# Editing a minibinder against a CdiI immunity protein

The target is a CdiI immunity protein domain-containing protein from Comamonadaceae.

Target sequence: MRFELIDHLTKVYFGQDADILFGETGAEIMASYRESSTPAELAALRAEIADYLGSHDDVEAAFARDFPRDYIPEDFGTSAKQFLDSVLAAVQ

Starting binder: SIEELEESIEAKRDYIDELREEIEVEEDEEEKEFYRRSIEILEELVEKLEEHVEEEEEEERANQ

Nothing here was measured: every structure and every effect on binding is a model's prediction.

## Variant 1: K12H, Y15W, S38L

These edits replace Lys12 and Tyr15 in the binder's first helix and Ser38 in its second. The starting design has no reliable placement on the target, so its contacts are unknown. Owing to the edits, the predicted complex weakens. The variant is also unplaced, leaving no contacts to explain why.

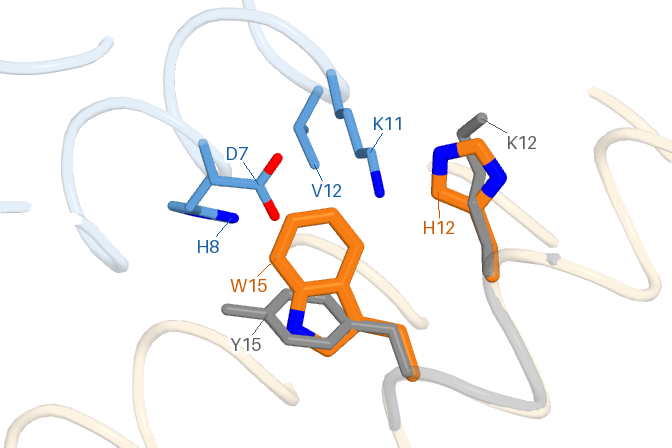
Y15W and K12H near target Asp7, His8, Lys11 and Val12, with the old binder overlaid on the new pose (old side chains gray, new orange, target residues blue). Throughout, dashed lines are the polar contacts of just the one model drawn; some don't hold up in repeat predictions, and the text doesn't count them.

## Variant 2: S8W, K12Y, Y35E

Binder Ser8 and Lys12 become aromatic, and Tyr35 in the second helix becomes acidic. If these edits are introduced, the predicted verdict for binding is impairment. The pose stays uncertain, and no single edit can be blamed.

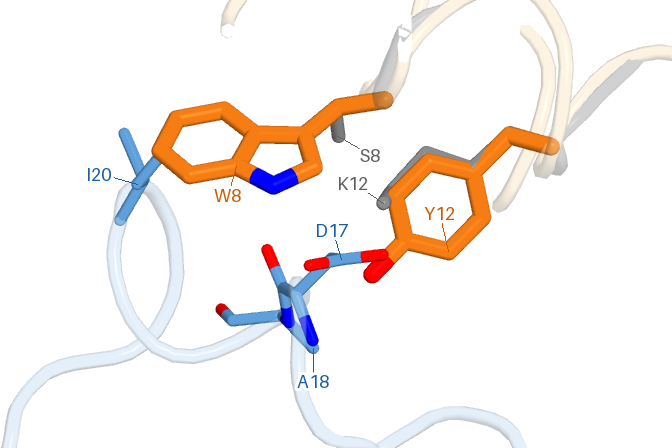
S8W and K12Y near target Asp17, Ala18 and Ile20, with the old binder overlaid on the new pose.

## Variant 3: E4Q

Binder Glu4, early in the first helix, loses its charge but keeps its size. The expected effect is that binding gets neither appreciably stronger nor weaker. No clear pose emerges, and the edit is dropped.

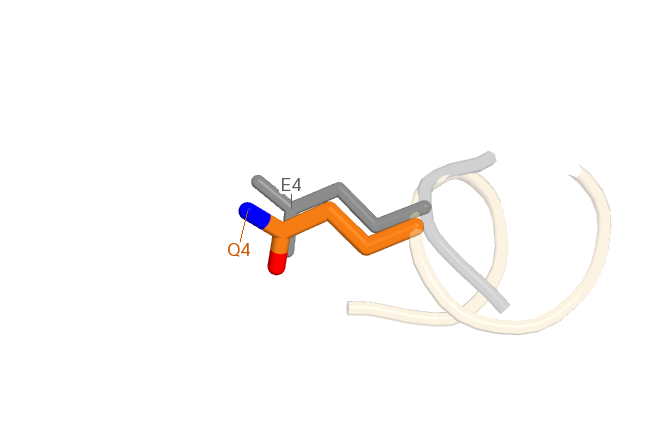
E4Q, with no target residue near enough to draw.

## Variant 4: K12R, R37F, L45F

Binder position 12 stays positive, while Arg37 and Leu45 in the second helix become phenylalanines. Owing to these edits, the modelled complex weakens. Without a dependable pose, the cause is unclear.

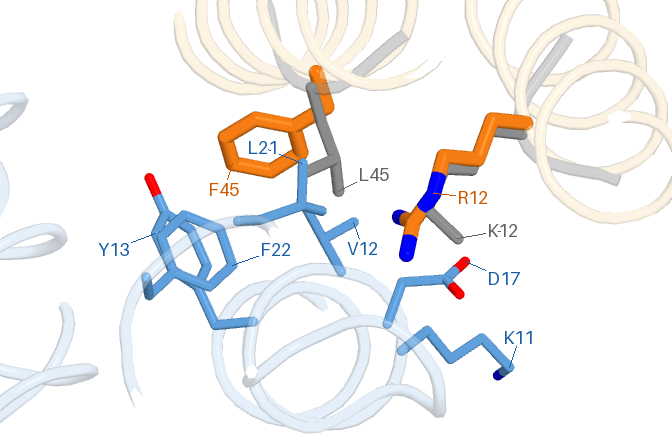
L45F and K12R near target Lys11, Val12, Tyr13, Asp17, Leu21 and Phe22, with the old binder overlaid on the new pose.

## Variant 5: E44L

Glu44, in the binder's second helix, becomes hydrophobic. If E44L is introduced, the forecast for binding is essentially no change. Placement remains doubtful, and the edit is not kept.

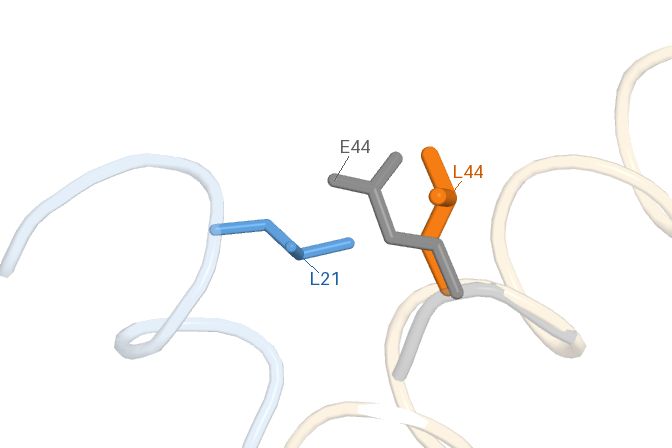
E44L beside target Leu21.

## Variant 6: S8L

The binder's small, polar Ser8 becomes a larger, nonpolar leucine. The predicted effect is that binding gets weaker. No trustworthy contacts are available to suggest a reason.

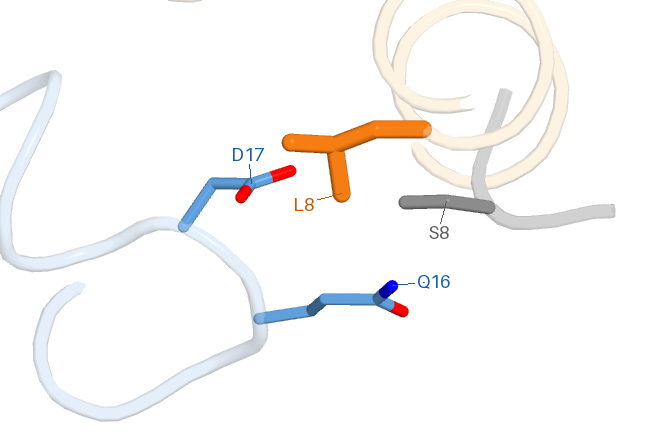
S8L beside target Gln16 and Asp17.

## Variant 7: K12D, L42M, L45I

The charge at binder Lys12 is reversed, and two second-helix leucines change shape but stay hydrophobic. Owing to these edits, the computed complex weakens. Its geometry is again unresolved, and the starting sequence remains the best design so far.

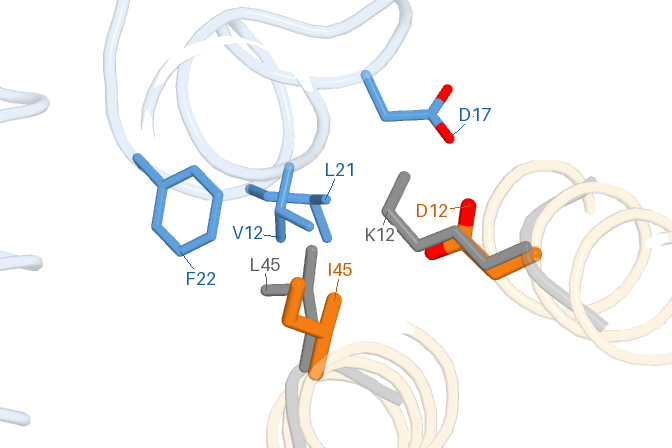
L45I and K12D near target Val12, Asp17, Leu21 and Phe22, with the old binder overlaid on the new pose.

## Variant 8: Y15S

Binder Tyr15 gives up its ring for a short side chain that still bears a hydroxyl. If Y15S is introduced, binding is predicted to suffer. The ring may supply useful packing surface, though neither design is placed well enough to show it.

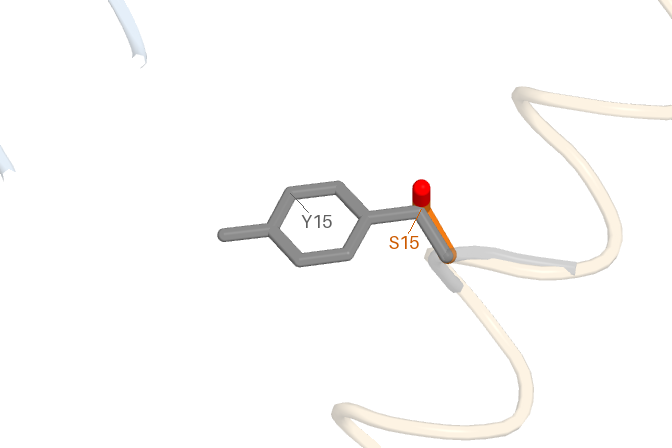
Y15S, with the old binder overlaid on the new pose and no target residue within drawing range.

## Variant 9: L5T, E31M, Y35R

Leu5 in the binder's first helix becomes polar. In the second, Glu31 loses a negative charge and Tyr35 gives way to a positive one. None has known contacts beforehand. The expected effect is that binding gets stronger, and this becomes the best design so far.

A credible pose now appears. Binder Arg35 forms a salt bridge with target Glu4, and binder Met31 rests against the same residue, while Thr5 makes no lasting contact. Removing an acid and adding a base plausibly suits this acidic spot, although the edits are not tested separately.

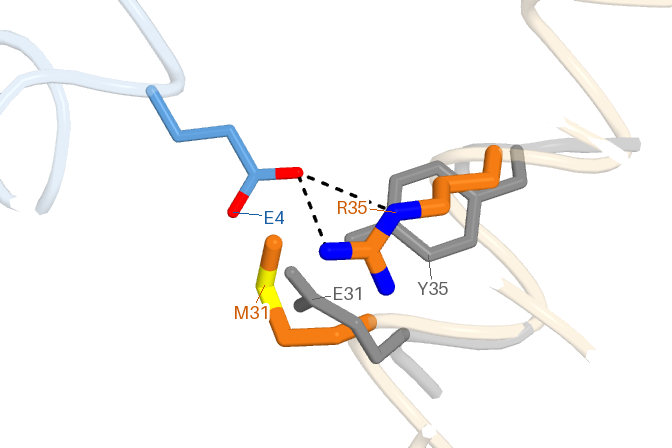
Y35R and E31M beside target Glu4.

## Variant 10: M31F, R35M, E44D

Binder Met31 and Arg35, both touching target Glu4, are replaced, and binder Glu44, which lies against target Leu21, is shortened. Owing to these edits, the predicted complex weakens. The pose becomes uncertain, perhaps because neutral methionine cannot maintain the salt bridge.

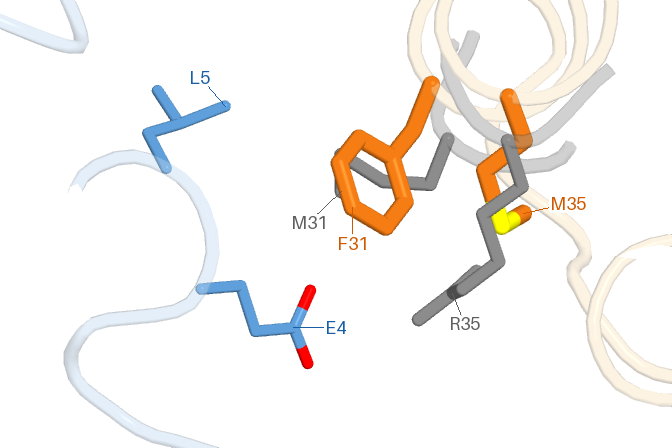
M31F and R35M near target Glu4 and Leu5.

## Variant 11: E44F

Binder Glu44, next to target Leu21, becomes aromatic. If E44F is introduced, the modelled verdict for binding is impairment. The binder loses its defined placement, which the contacts do not explain. Leucine brought no gain here earlier, so a hydrophobic neighbour alone seems a poor guide to this position.

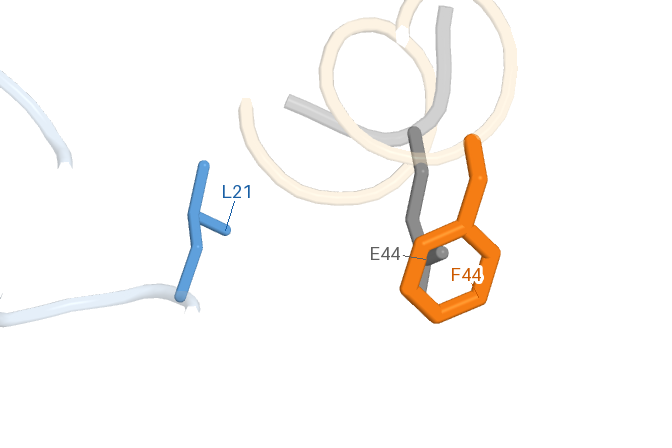
E44F beside target Leu21.

## Variant 12: K12I, R35P, L45I

Before these edits, binder Lys12 pairs with target Asp17 and hydrogen-bonds to the backbone of target Gln16. Binder Arg35 pairs with target Glu4, and binder Leu45 touches target Leu21. The predicted effect is that binding gets much weaker.

No reliable pose remains. Neither salt bridge can form, and proline tends to disrupt helices because it lacks a backbone amide hydrogen. Either problem could contribute.

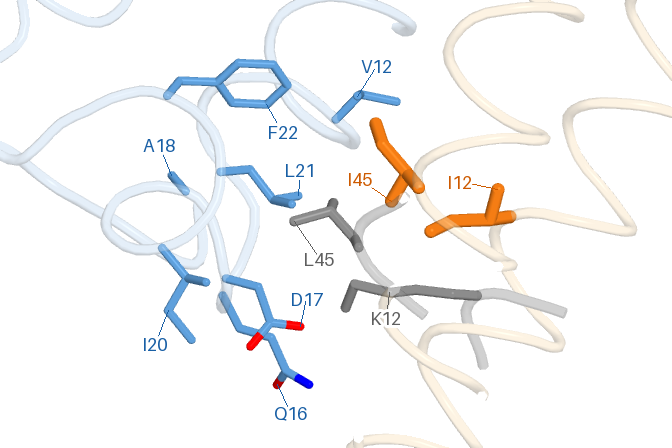
L45I and K12I near target Val12, Gln16, Asp17, Leu21 and Phe22.

## Variant 13: K12I, R35Y, R37Q

Binder Lys12, Arg35 and Arg37 form salt bridges with target Asp17, Glu4 and Glu41, respectively, and all become neutral. Owing to these edits, the computed complex weakens sharply. The pose is unresolved, suggesting that these charge pairs collectively help orient the binder.

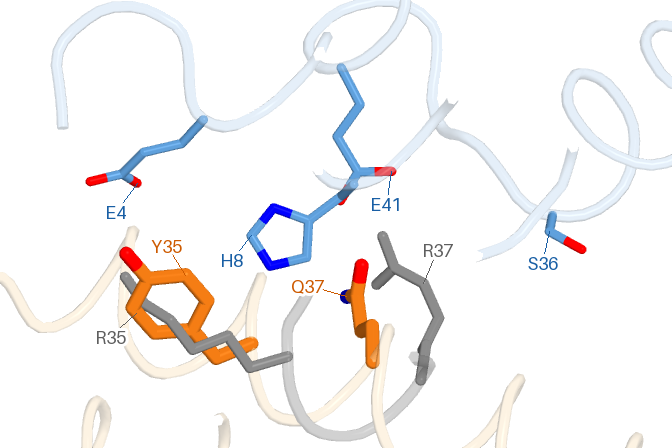
R35Y and R37Q near target Glu4, His8, Ser36 and Glu41.

## Variant 14: R35A, K48F, L49I

Binder Arg35, the partner of target Glu4, is trimmed to alanine. Also replaced are binder Lys48, against target Ile20 and Leu21, and binder Leu49, against target Asp17 and Ile20. If these edits are introduced, binding is expected to decline. Placement becomes doubtful, possibly through the missing salt bridge, altered packing or both.

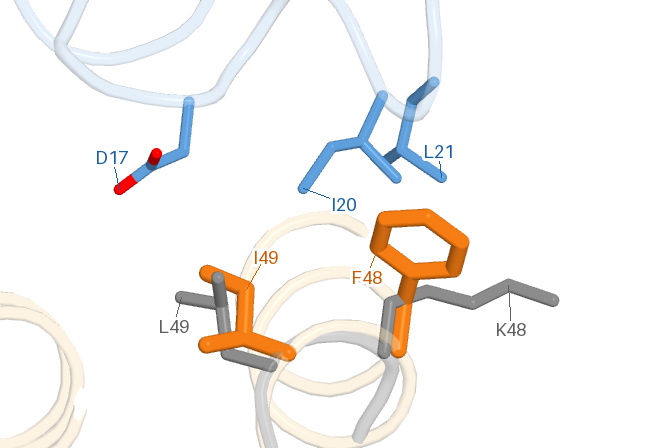
K48F and L49I near target Asp17, Ile20 and Leu21, with the variant overlaid on the earlier design's pose.

## Variant 15: L49M

Binder Leu49, touching target Asp17 and Ile20, now changes alone. The modelled effect is that binding gets far weaker, and the pose is no longer dependable. Leucine's branched shape may fit where the longer, more flexible methionine does not. Variant 9 remains the best design so far.

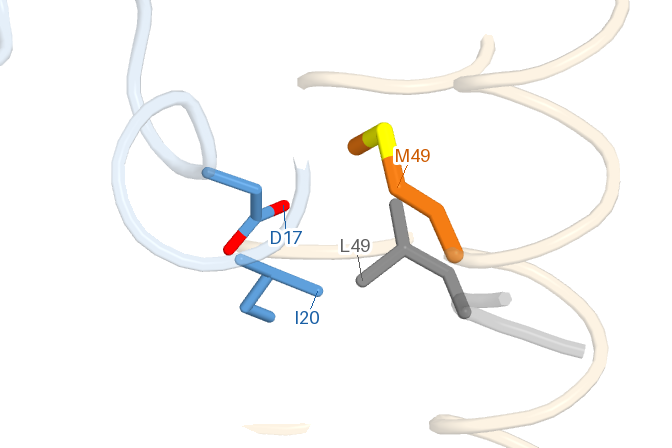
L49M beside target Asp17 and Ile20.

## Variant 16: I41F

Ile41, in the binder's second helix, sits against target Val12, Tyr13 and Phe22. Owing to I41F, the predicted complex strengthens greatly, making this the best design so far.

Phe41 meets the same residues, and its larger ring probably fills this hydrophobic, partly aromatic patch more fully. The pose also shifts. Binder Ser8 and Phe34 now touch target Asp17 and Glu41, respectively, and binder Glu18 forms a salt bridge with target Lys11. Binder Lys12 loses its hydrogen bond to target Gln16, while binder Glu44 leaves target Leu21 and binder Lys48 leaves target Ile20. The gain belongs to one edit, but may arise partly from this wider rearrangement.

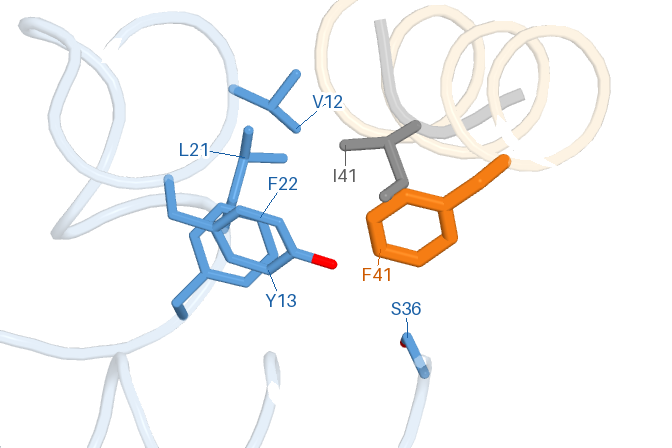
I41F among target Val12, Tyr13, Leu21, Phe22 and Ser36.

## Variant 17: E18W, E22K, L45N

In the binder's first helix, Glu18 pairs with target Lys11, and Glu22 lies near the similarly charged target Glu4. Binder Leu45 contacts target Leu21 and Phe22. If these edits are introduced, the predicted verdict for binding is improvement, and all three are carried forward.

Trp18 trades the salt bridge for packing against target Met1 and Glu4. Lys22 has no stable partner, and Asn45 keeps only the contact with target Leu21. Target His8 now hydrogen-bonds with binder Ser38 instead of binder Tyr15. Tryptophan's broad surface and relief of charge repulsion may both help, but no edit can be credited individually.

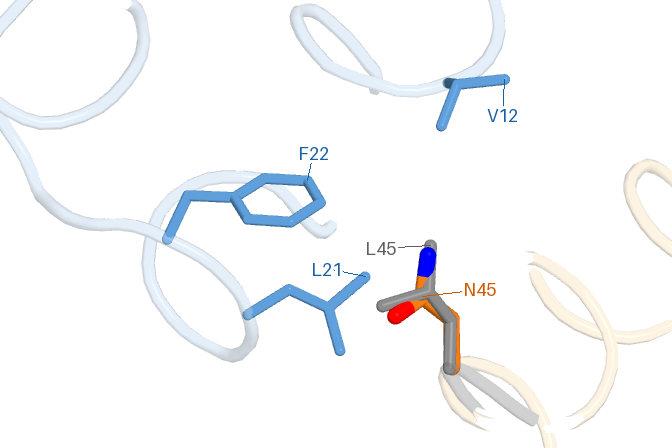
L45N near target Val12, Leu21 and Phe22.

## Variant 18: R35Y, R37Q, H52K

Binder Arg35 pairs with target Glu4, while binder Arg37 pairs with target Glu41 and hydrogen-bonds to the backbone of target Ser36. Farther along that helix, binder His52 touches target Ile20. The expected effect of replacing them is that binding gets much weaker. The binder has no clear placement, as in variant 13, which shares both arginine edits. Lost salt bridges are a plausible common cause.

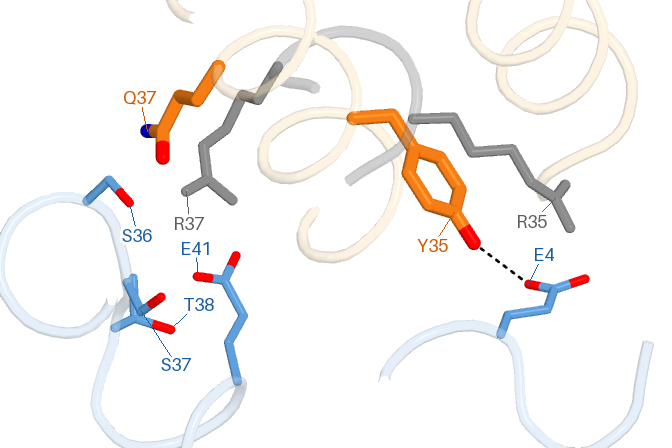
R37Q and R35Y near target Glu4, Ser36, Ser37, Thr38 and Glu41.

## What this target wants from a binder

The overall best is variant 17, carrying L5T, E18W, E22K, E31M, Y35R, I41F and L45N. It is predicted to bind far better than the starting design, with a confidently modelled interface.

Final binder: SIEETEESIEAKRDYIDWLREKIEVEEDEEMKEFRRRSIEFLEENVEKLEEHVEEEEEEERANQ

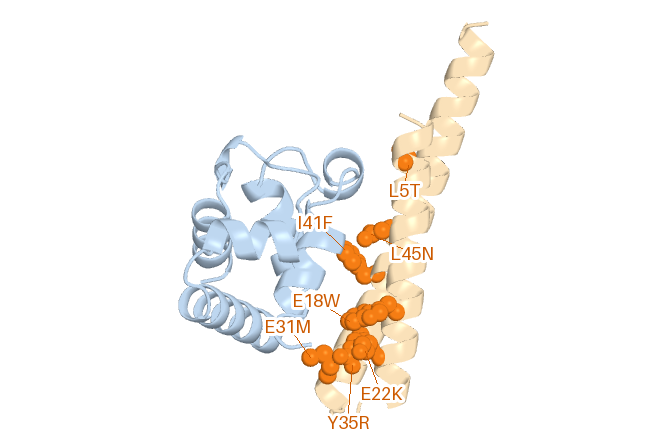
The final complex, with the target pale blue, the binder pale orange and side chains that differ from the start as orange spheres.

The predictions favor phenylalanine at binder position 41, against target Val12, Tyr13 and Phe22, and leucine at 49, against target Asp17, Ile20 and Leu21. Single edits support both choices. Aromatic binder residues extend the interface: Tyr15 meets target His8, Lys11 and Val12, Trp18 meets target Met1 and Glu4, and Phe34 meets target Leu5, His8 and Glu41. The binder's small Ser38 supplies a hydrogen bond to target His8.

Around this packing, the predictions favor positive side chains at binder positions 12, 35 and 37, facing target Asp17, Glu4 and Glu41, though that evidence comes from combined edits. They argue against removing those charges, putting proline at 35, shrinking Tyr15 to serine, or using leucine at 8, phenylalanine at 44 or methionine at 49. More tentatively, they favor keeping the binder's acidic side chains away from target Glu4.